# Fitting a minibinder to a Prolixibacteraceae SH3 domain-containing protein

How can a small helical protein cover a surface that mixes oily side chains with charges and exposed backbone? Burying nonpolar groups is generally favorable, but polar groups stripped of water need new partners. This site on an SH3 domain-containing protein from Prolixibacteraceae poses that problem across its strands and loops.

Target sequence: MNMRFFAVMMMGVVLMTSCVKKKKEAVQPLDTSAGSEMVHAVAVKKALQANAYTYLLVSEGDQDYWIAVDKMEPEVGGTYFFADAMEMKEFKSNDLDTIFASVFFVQKLSTTKDASTMSMKNPHGTAPGRQSVDQDESISVAPAEGGITIASLFENKADYSGKDVIVSGKVVKVNNGIMGRNWVHIQDGTNADGSYDLTLTTDAEVAVGDVVTMQGTVALDKDFGAGYFYDVIVESATVK

Starting binder, 66 residues: QSLFEMYEELIEALEEAMKLGKYSMEDFMAYLKKIGKGSIFQRLAKNPALFREFLKAFEEIKAKAQ

All structures and binding effects here are computed estimates, untested by experiment. Every mutation is in the binder, and each variant is built from, and compared with, the best design so far.

## 1. Phe51→Tyr

Q: Does the Phe51→Tyr variant gain or lose affinity?

A: It loses predicted affinity, so Phe51 stays. This helix 4 residue rests against target Met88. Tyrosine adds a hydroxyl that may be awkward to accommodate, but the variant cannot be placed reliably on the target, leaving the cause uncertain.

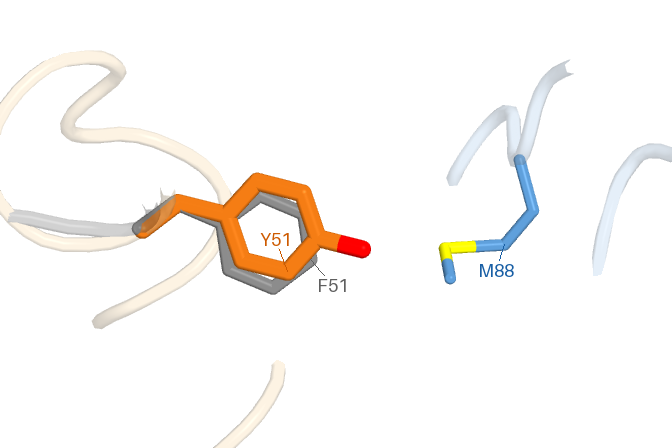
Phe51→Tyr overlaid on the earlier pose near target Met88, with the old side chain gray, the new one orange and target residues blue. Each close-up shows one of several predicted models, with close polar atoms joined by dashes; the description keeps to bonds found in a majority of the models.

## 2. Glu26→Ile

Q: Following Glu26→Ile, how does the binder compare with the best design so far?

A: It is predicted to bind far worse and is set aside. From helix 2, Glu26 lies against target Tyr53 and Phe91 and hydrogen-bonds to Tyr55, Ser93 and the backbone of Asn94 and Asp95. Isoleucine's side chain cannot form those bonds, a likely reason for the loss, although no dependable bound structure emerges.

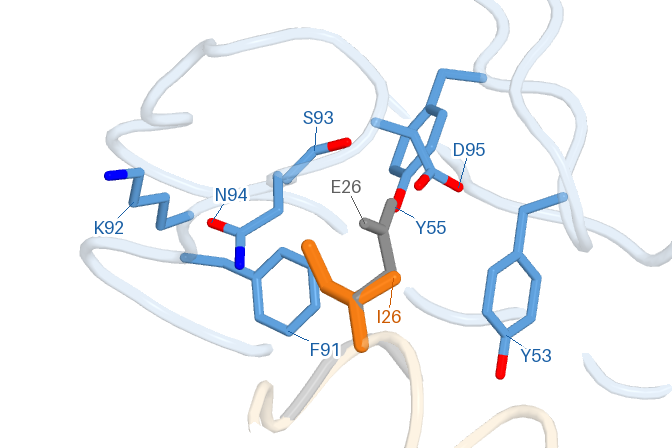
Glu26→Ile overlaid on the earlier pose among target Tyr53, Tyr55 and Phe91 through Asp95.

## 3. Gln42→Phe

Q: Is binding preserved in the Gln42→Phe variant?

A: It is preserved and improved in the prediction, so Phe42 is carried forward. On helix 3, glutamine touches target Met86 and Gln107. Phenylalanine keeps both and adds Ala85, Phe105 and Val106. Covering this largely nonpolar patch plausibly explains the gain, even though the binder shifts and its Ala30 loses packing against target Tyr53.

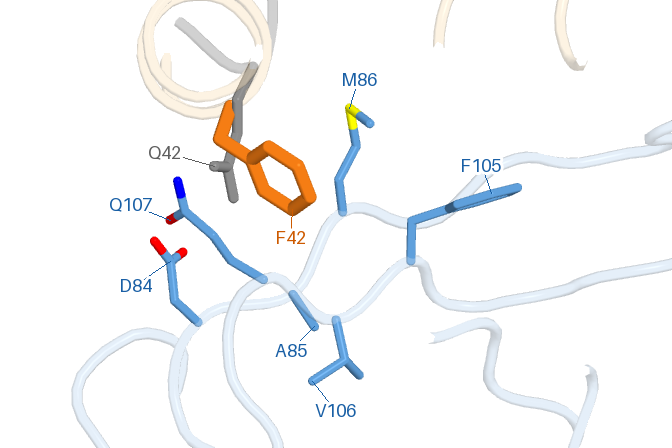
Gln42→Phe beside target Ala85, Met86, Phe105, Val106 and Gln107.

## 4. Phe4→Pro

Q: How does predicted affinity change with Phe4→Pro?

A: Predicted affinity rises, and Pro4 is kept. In the best design so far, Phe4 has no consistent partner, whereas proline nestles against target Asn175, Ile178 and Trp183. The binder repositions, bringing its Leu3 to target Phe224 and its Met6 to target Tyr228. Proline often suits a helix's first turn, so both compact shape and backbone rigidity may help.

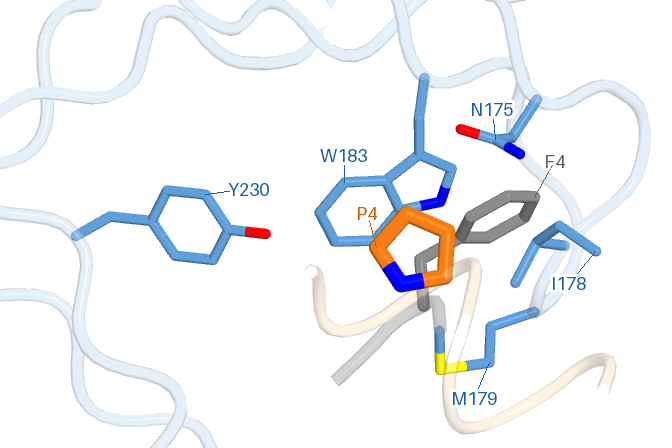
Phe4→Pro near target Asn175, Ile178 and Trp183, with the old binder overlaid on the new pose.

## 5. Met6→Phe

Q: Suppose Met6→Phe is introduced. What happens to binding?

A: It is expected to weaken, so Met6 stays. Both side chains reach target Tyr228 from helix 1. Elsewhere some contacts form and others vanish, including a hydrogen bond from binder Ser39 to target Gln107. These mixed changes do not clearly explain the decline.

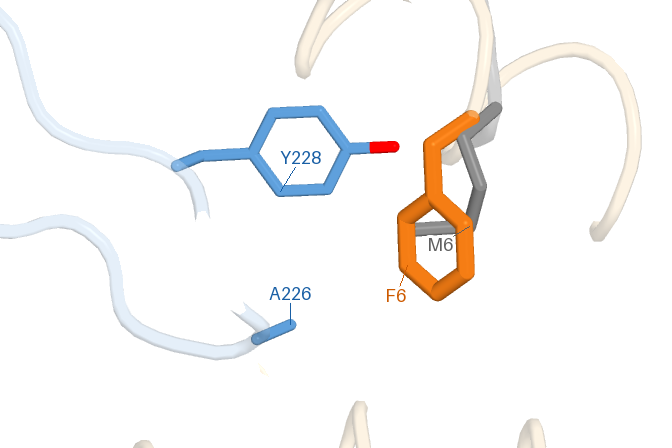
Met6→Phe beside target Ala226 and Tyr228.

## 6. Met6→Ile

Q: Does the Met6→Ile variant gain or lose affinity?

A: Neither; predicted affinity is about the same, and Met6 remains. Isoleucine gives up steady contact with target Tyr228, suggesting that this contact is dispensable. The bond from binder Ser39 to target Gln107 disappears here too, so its loss alone is unlikely to explain the phenylalanine result.

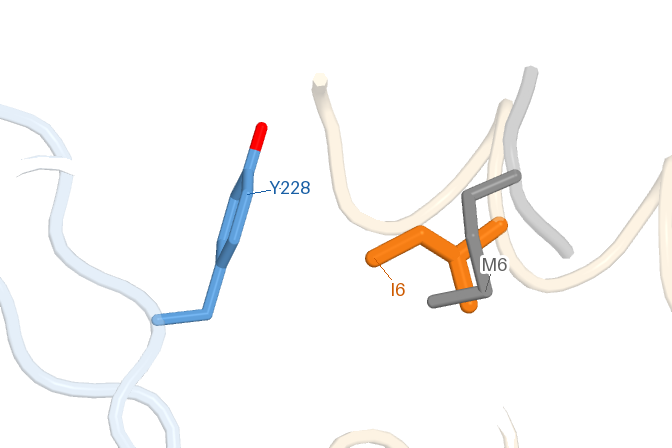
Met6→Ile near target Tyr228.

## 7. Glu5→Asp + Phe51→Lys

Q: Following Glu5→Asp + Phe51→Lys, how does the binder compare with the best design so far?

A: It is predicted to bind better, and both mutations are carried forward. The shorter Asp5 on helix 1 preserves glutamate's salt bridge to target Lys173 and adds a hydrogen bond to Asn175. Binder Lys51 trades ring contact with target Met88 for a hydrogen bond to the Glu87 backbone. Either polar interaction could help, but their contributions cannot be separated.

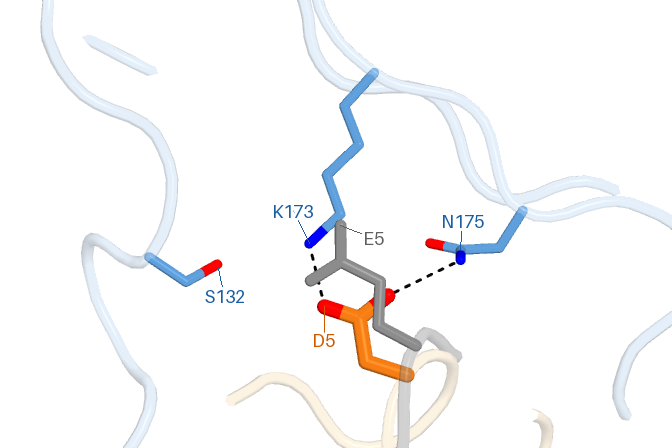
Glu5→Asp beside target Ser132, Lys173 and Asn175.

## 8. Leu50→Lys + Glu53→Leu

Q: Is binding preserved with Leu50→Lys + Glu53→Leu?

A: Yes, predicted binding is essentially preserved, though the pair is not adopted. Both original helix 4 residues touch target Met179, and Glu53 hydrogen-bonds to its backbone. Neither replacement holds a lasting contact. The binder shifts and its Met29 reaches target Phe91, so the lost contacts may be minor or compensated.

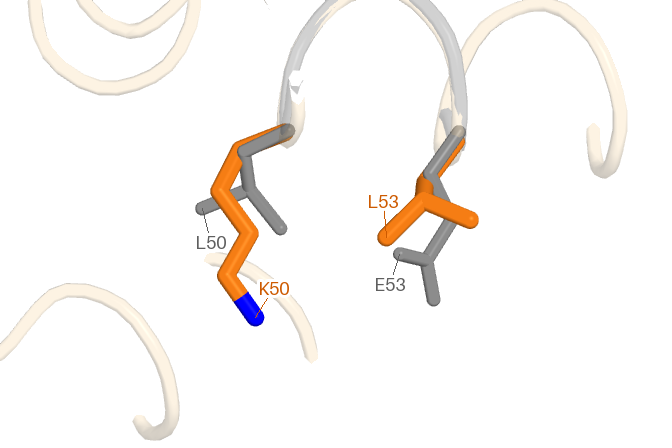
Leu50→Lys + Glu53→Leu, with the old binder overlaid on the new pose and no target residue near enough to draw.

## 9. Glu53→Ser

Q: What change in predicted affinity results from Glu53→Ser?

A: Predicted affinity holds steady, and Glu53 stays. Serine only grazes target Met179 and loses the backbone hydrogen bond, while binder Met29 again gains target Phe91. A hydrogen bond can be worth little when water readily substitutes for it, which may apply here.

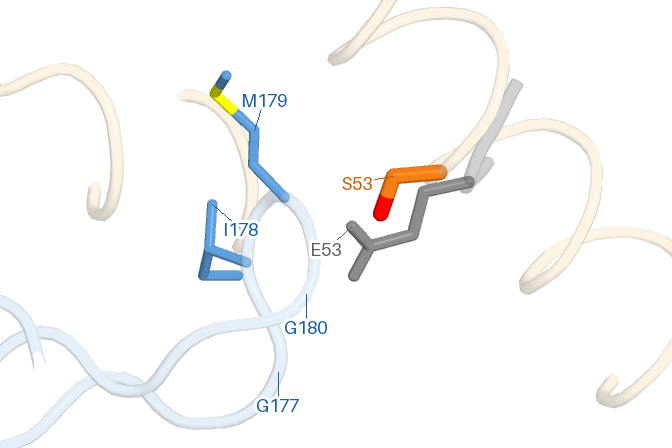
Glu53→Ser near target Gly177, Ile178, Met179 and Gly180.

## 10. Leu3→Trp

Q: Suppose the binder receives Leu3→Trp. What happens to binding?

A: Little change is predicted, and tryptophan is not kept. At the start of helix 1, leucine touches target Phe224 and Tyr228. Tryptophan also reaches Ile178 and Trp183 and hydrogen-bonds to Tyr230. However, binder Pro4 loses target Trp183, so the large ring may partly displace a neighbor's contribution.

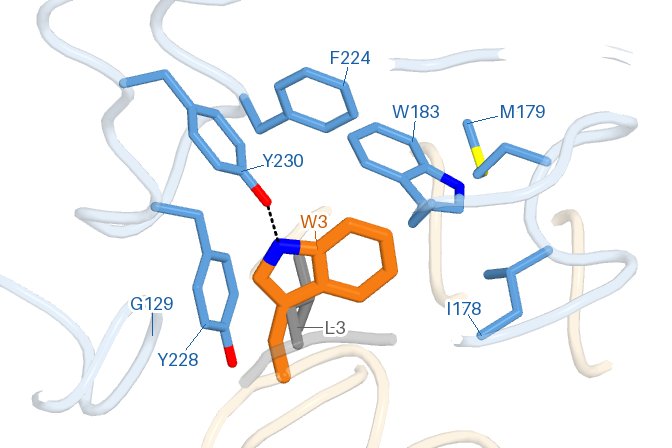
Leu3→Trp among target Ile178, Trp183, Phe224, Tyr228 and Tyr230.

## 11. Arg43→His

Q: Does the Arg43→His variant gain or lose affinity?

A: Neither; computed affinity is essentially unchanged, so Arg43 remains. From helix 3, arginine just brushes target Pro128, Ala226 and Tyr228. Histidine instead meets target Asn122 and hydrogen-bonds to the Met120 backbone. With contacts also gained and lost elsewhere, this looks like an even exchange.

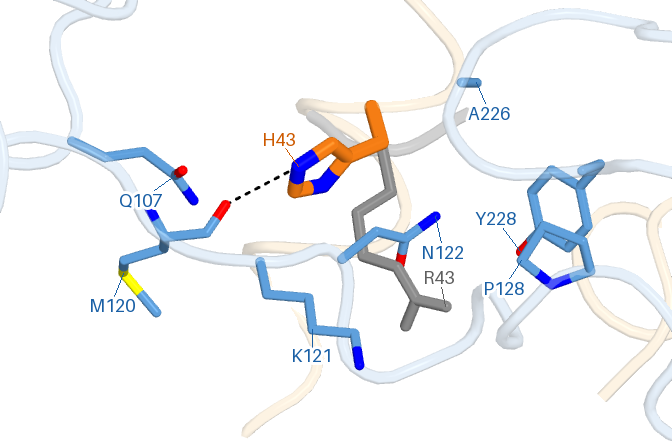
Arg43→His with target Met120, Asn122, Pro128, Ala226 and Tyr228.

## 12. Phe41→Met + Phe42→Ser

Q: After Phe41→Met + Phe42→Ser, how does the binder compare with the best design so far?

A: It is predicted to bind worse, so both phenylalanines stay. Met41 maintains contact with target Met86. Ser42 hydrogen-bonds to target Gln107 but gives up the ring's packing against Met86, Phe105 and Gln107. Lost nonpolar coverage would fit the result of variant 3, although the mutation at position 41 may also contribute.

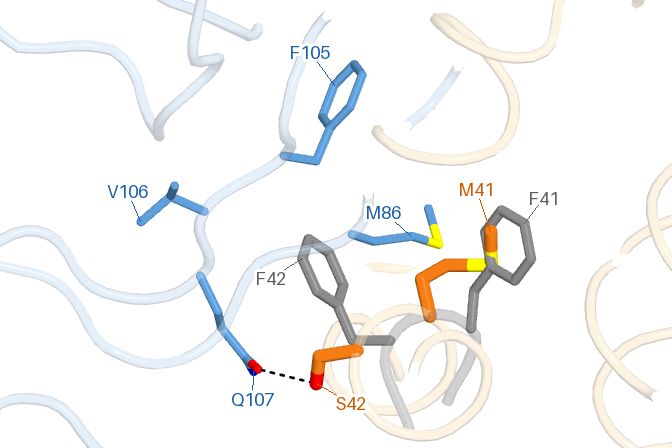
Phe41→Met + Phe42→Ser beside target Met86, Phe105, Val106 and Gln107.

## 13. Met29→Arg

Q: Is binding preserved in the Met29→Arg variant?

A: No, predicted binding is greatly reduced, and Met29 stays. This helix 2 methionine sits against target Met86 and Phe105. Arginine would bring a charge into those oily surroundings, probably at a steep cost in lost hydration. That remains an inference, since the variant's placement is too uncertain to read.

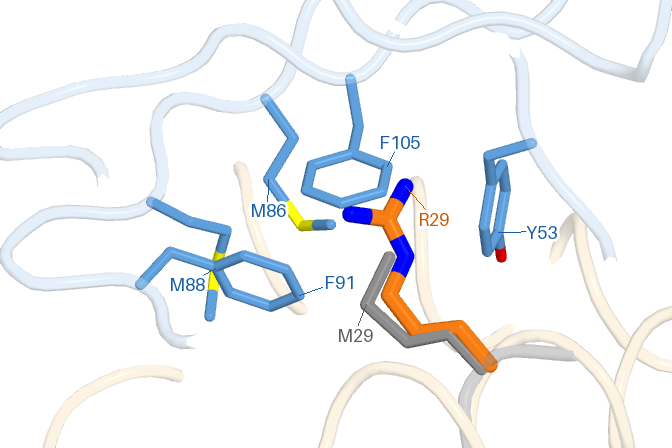
Met29→Arg overlaid on the earlier pose among target Tyr53, Met86, Met88, Phe91 and Phe105.

## 14. Ser2→Ile + Asn47→Trp

Q: How does predicted affinity respond to Ser2→Ile + Asn47→Trp?

A: Predicted affinity falls, and neither loop mutation is kept. Where Ser2 only skims the target, isoleucine settles against target Tyr230. Trp47 retains asparagine's contact and backbone hydrogen bond with target Phe224, adding Met179 and Gly225. Meanwhile, binder Asp5 loses its hydrogen bond to target Asn175, and binder Glu8 its packing there. The extra bulk may disturb helix 1, but neither mutation can be singled out.

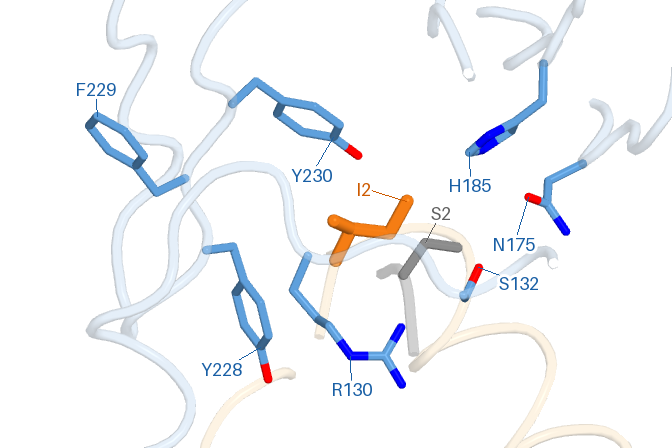
Ser2→Ile near target Ser132, Asn175, Tyr228 and Tyr230.

## 15. Pro4→His

Q: Suppose Pro4→His is introduced. What happens to binding?

A: The prediction shows little change, and Pro4 remains. Histidine finds no stable partner in place of target Asn175, Ile178 and Trp183, and binder Asp5 and Glu8 lose hydrogen bonds to target Asn175. The contacts do not explain this tolerance, which cautions against crediting variant 4's gain to proline's packing or rigidity alone.

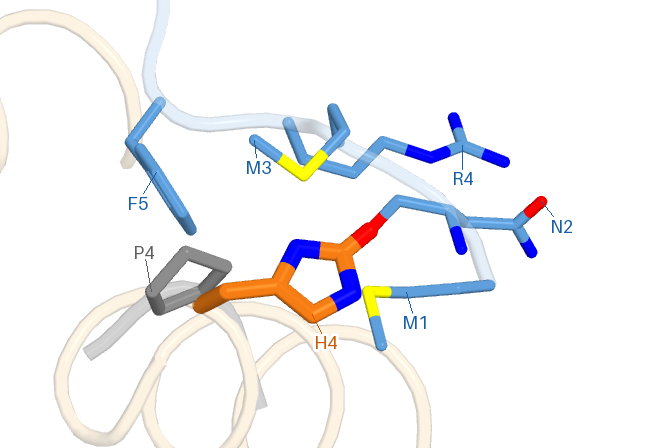
Pro4→His with target Met1 through Phe5, the old binder overlaid on the new pose.

## 16. Glu26→Ala

Q: Does the Glu26→Ala variant gain or lose affinity?

A: It loses predicted affinity, so Glu26 stays. Alanine still touches target Phe91 but forfeits the hydrogen bonds to Tyr55, Ser93, Asn94 and Asp95. That network appears to outweigh glutamate's repulsion from target Asp95. Isoleucine's larger penalty may reflect branched bulk added to the same loss.

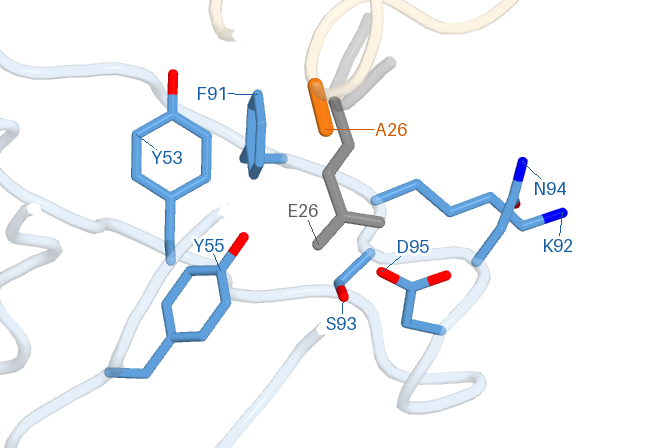
Glu26→Ala among target Tyr53, Tyr55 and Phe91 through Asp95.

## 17. Leu3→Pro

Q: Following Leu3→Pro, how does the binder compare with the best design so far?

A: It is predicted to bind better, and Pro3 is kept. Proline touches the same target rings as leucine, Phe224 and Tyr228. Binder Ser2 now meets target Tyr228 as binder Gln1 loses its hydrogen bond there, and binder Met6 reaches target Ala226. Since tryptophan's wider reach brings no gain, the benefit may come from shaping the start of helix 1.

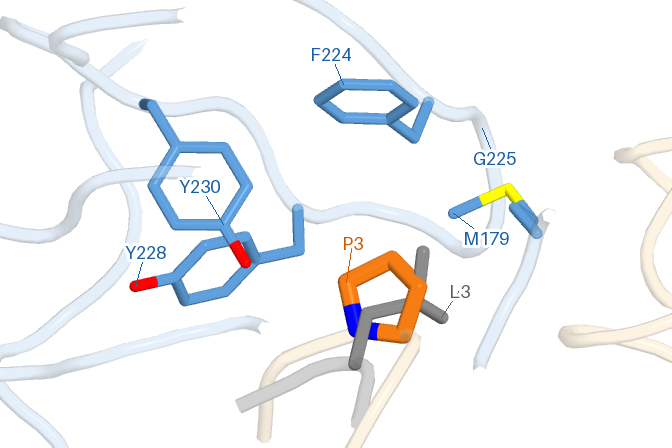
Leu3→Pro near target Met179, Phe224, Gly225, Tyr228 and Tyr230.

## What this target wants from a binder

The best design overall combines Leu3→Pro + Phe4→Pro + Glu5→Asp + Gln42→Phe + Phe51→Lys. It is predicted to bind far better than the start, and its interface is modeled with confidence.

Final sequence: QSPPDMYEELIEALEEAMKLGKYSMEDFMAYLKKIGKGSIFFRLAKNPALKREFLKAFEEIKAKAQ

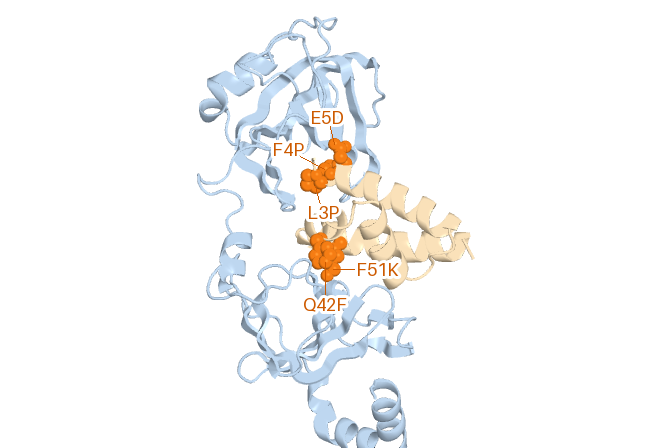
The final complex, with the target pale blue, the binder pale orange and side chains that differ from the start as orange spheres.

The predictions favor a polar anchor beside a nonpolar patch. Binder position 26 is best served by glutamate, which bonds to target Tyr55, Ser93 and the adjoining loop backbone. Binder Met29 and Phe42 supply hydrophobic cover for target Met86 and Phe105.

At the start of helix 1, the predictions favor Pro3 against target Phe224 and Tyr228, followed by proline, with histidine about as good at position 4. Binder Asp5 and Lys51 are favored as a pair, the first meeting target Lys173 and Asn175, the second the target's Glu87 backbone. Binder positions 43, 50 and 53 tolerate the replacements tried.

The predictions argue most strongly against isoleucine at 26 and arginine at 29. They also disfavor alanine at 26, phenylalanine at 6, tyrosine at 51, removing both rings at 41 and 42, and adding bulk at 2 and 47 together. Throughout, they reward side chains that suit the local chemistry more reliably than those that simply touch more of the target.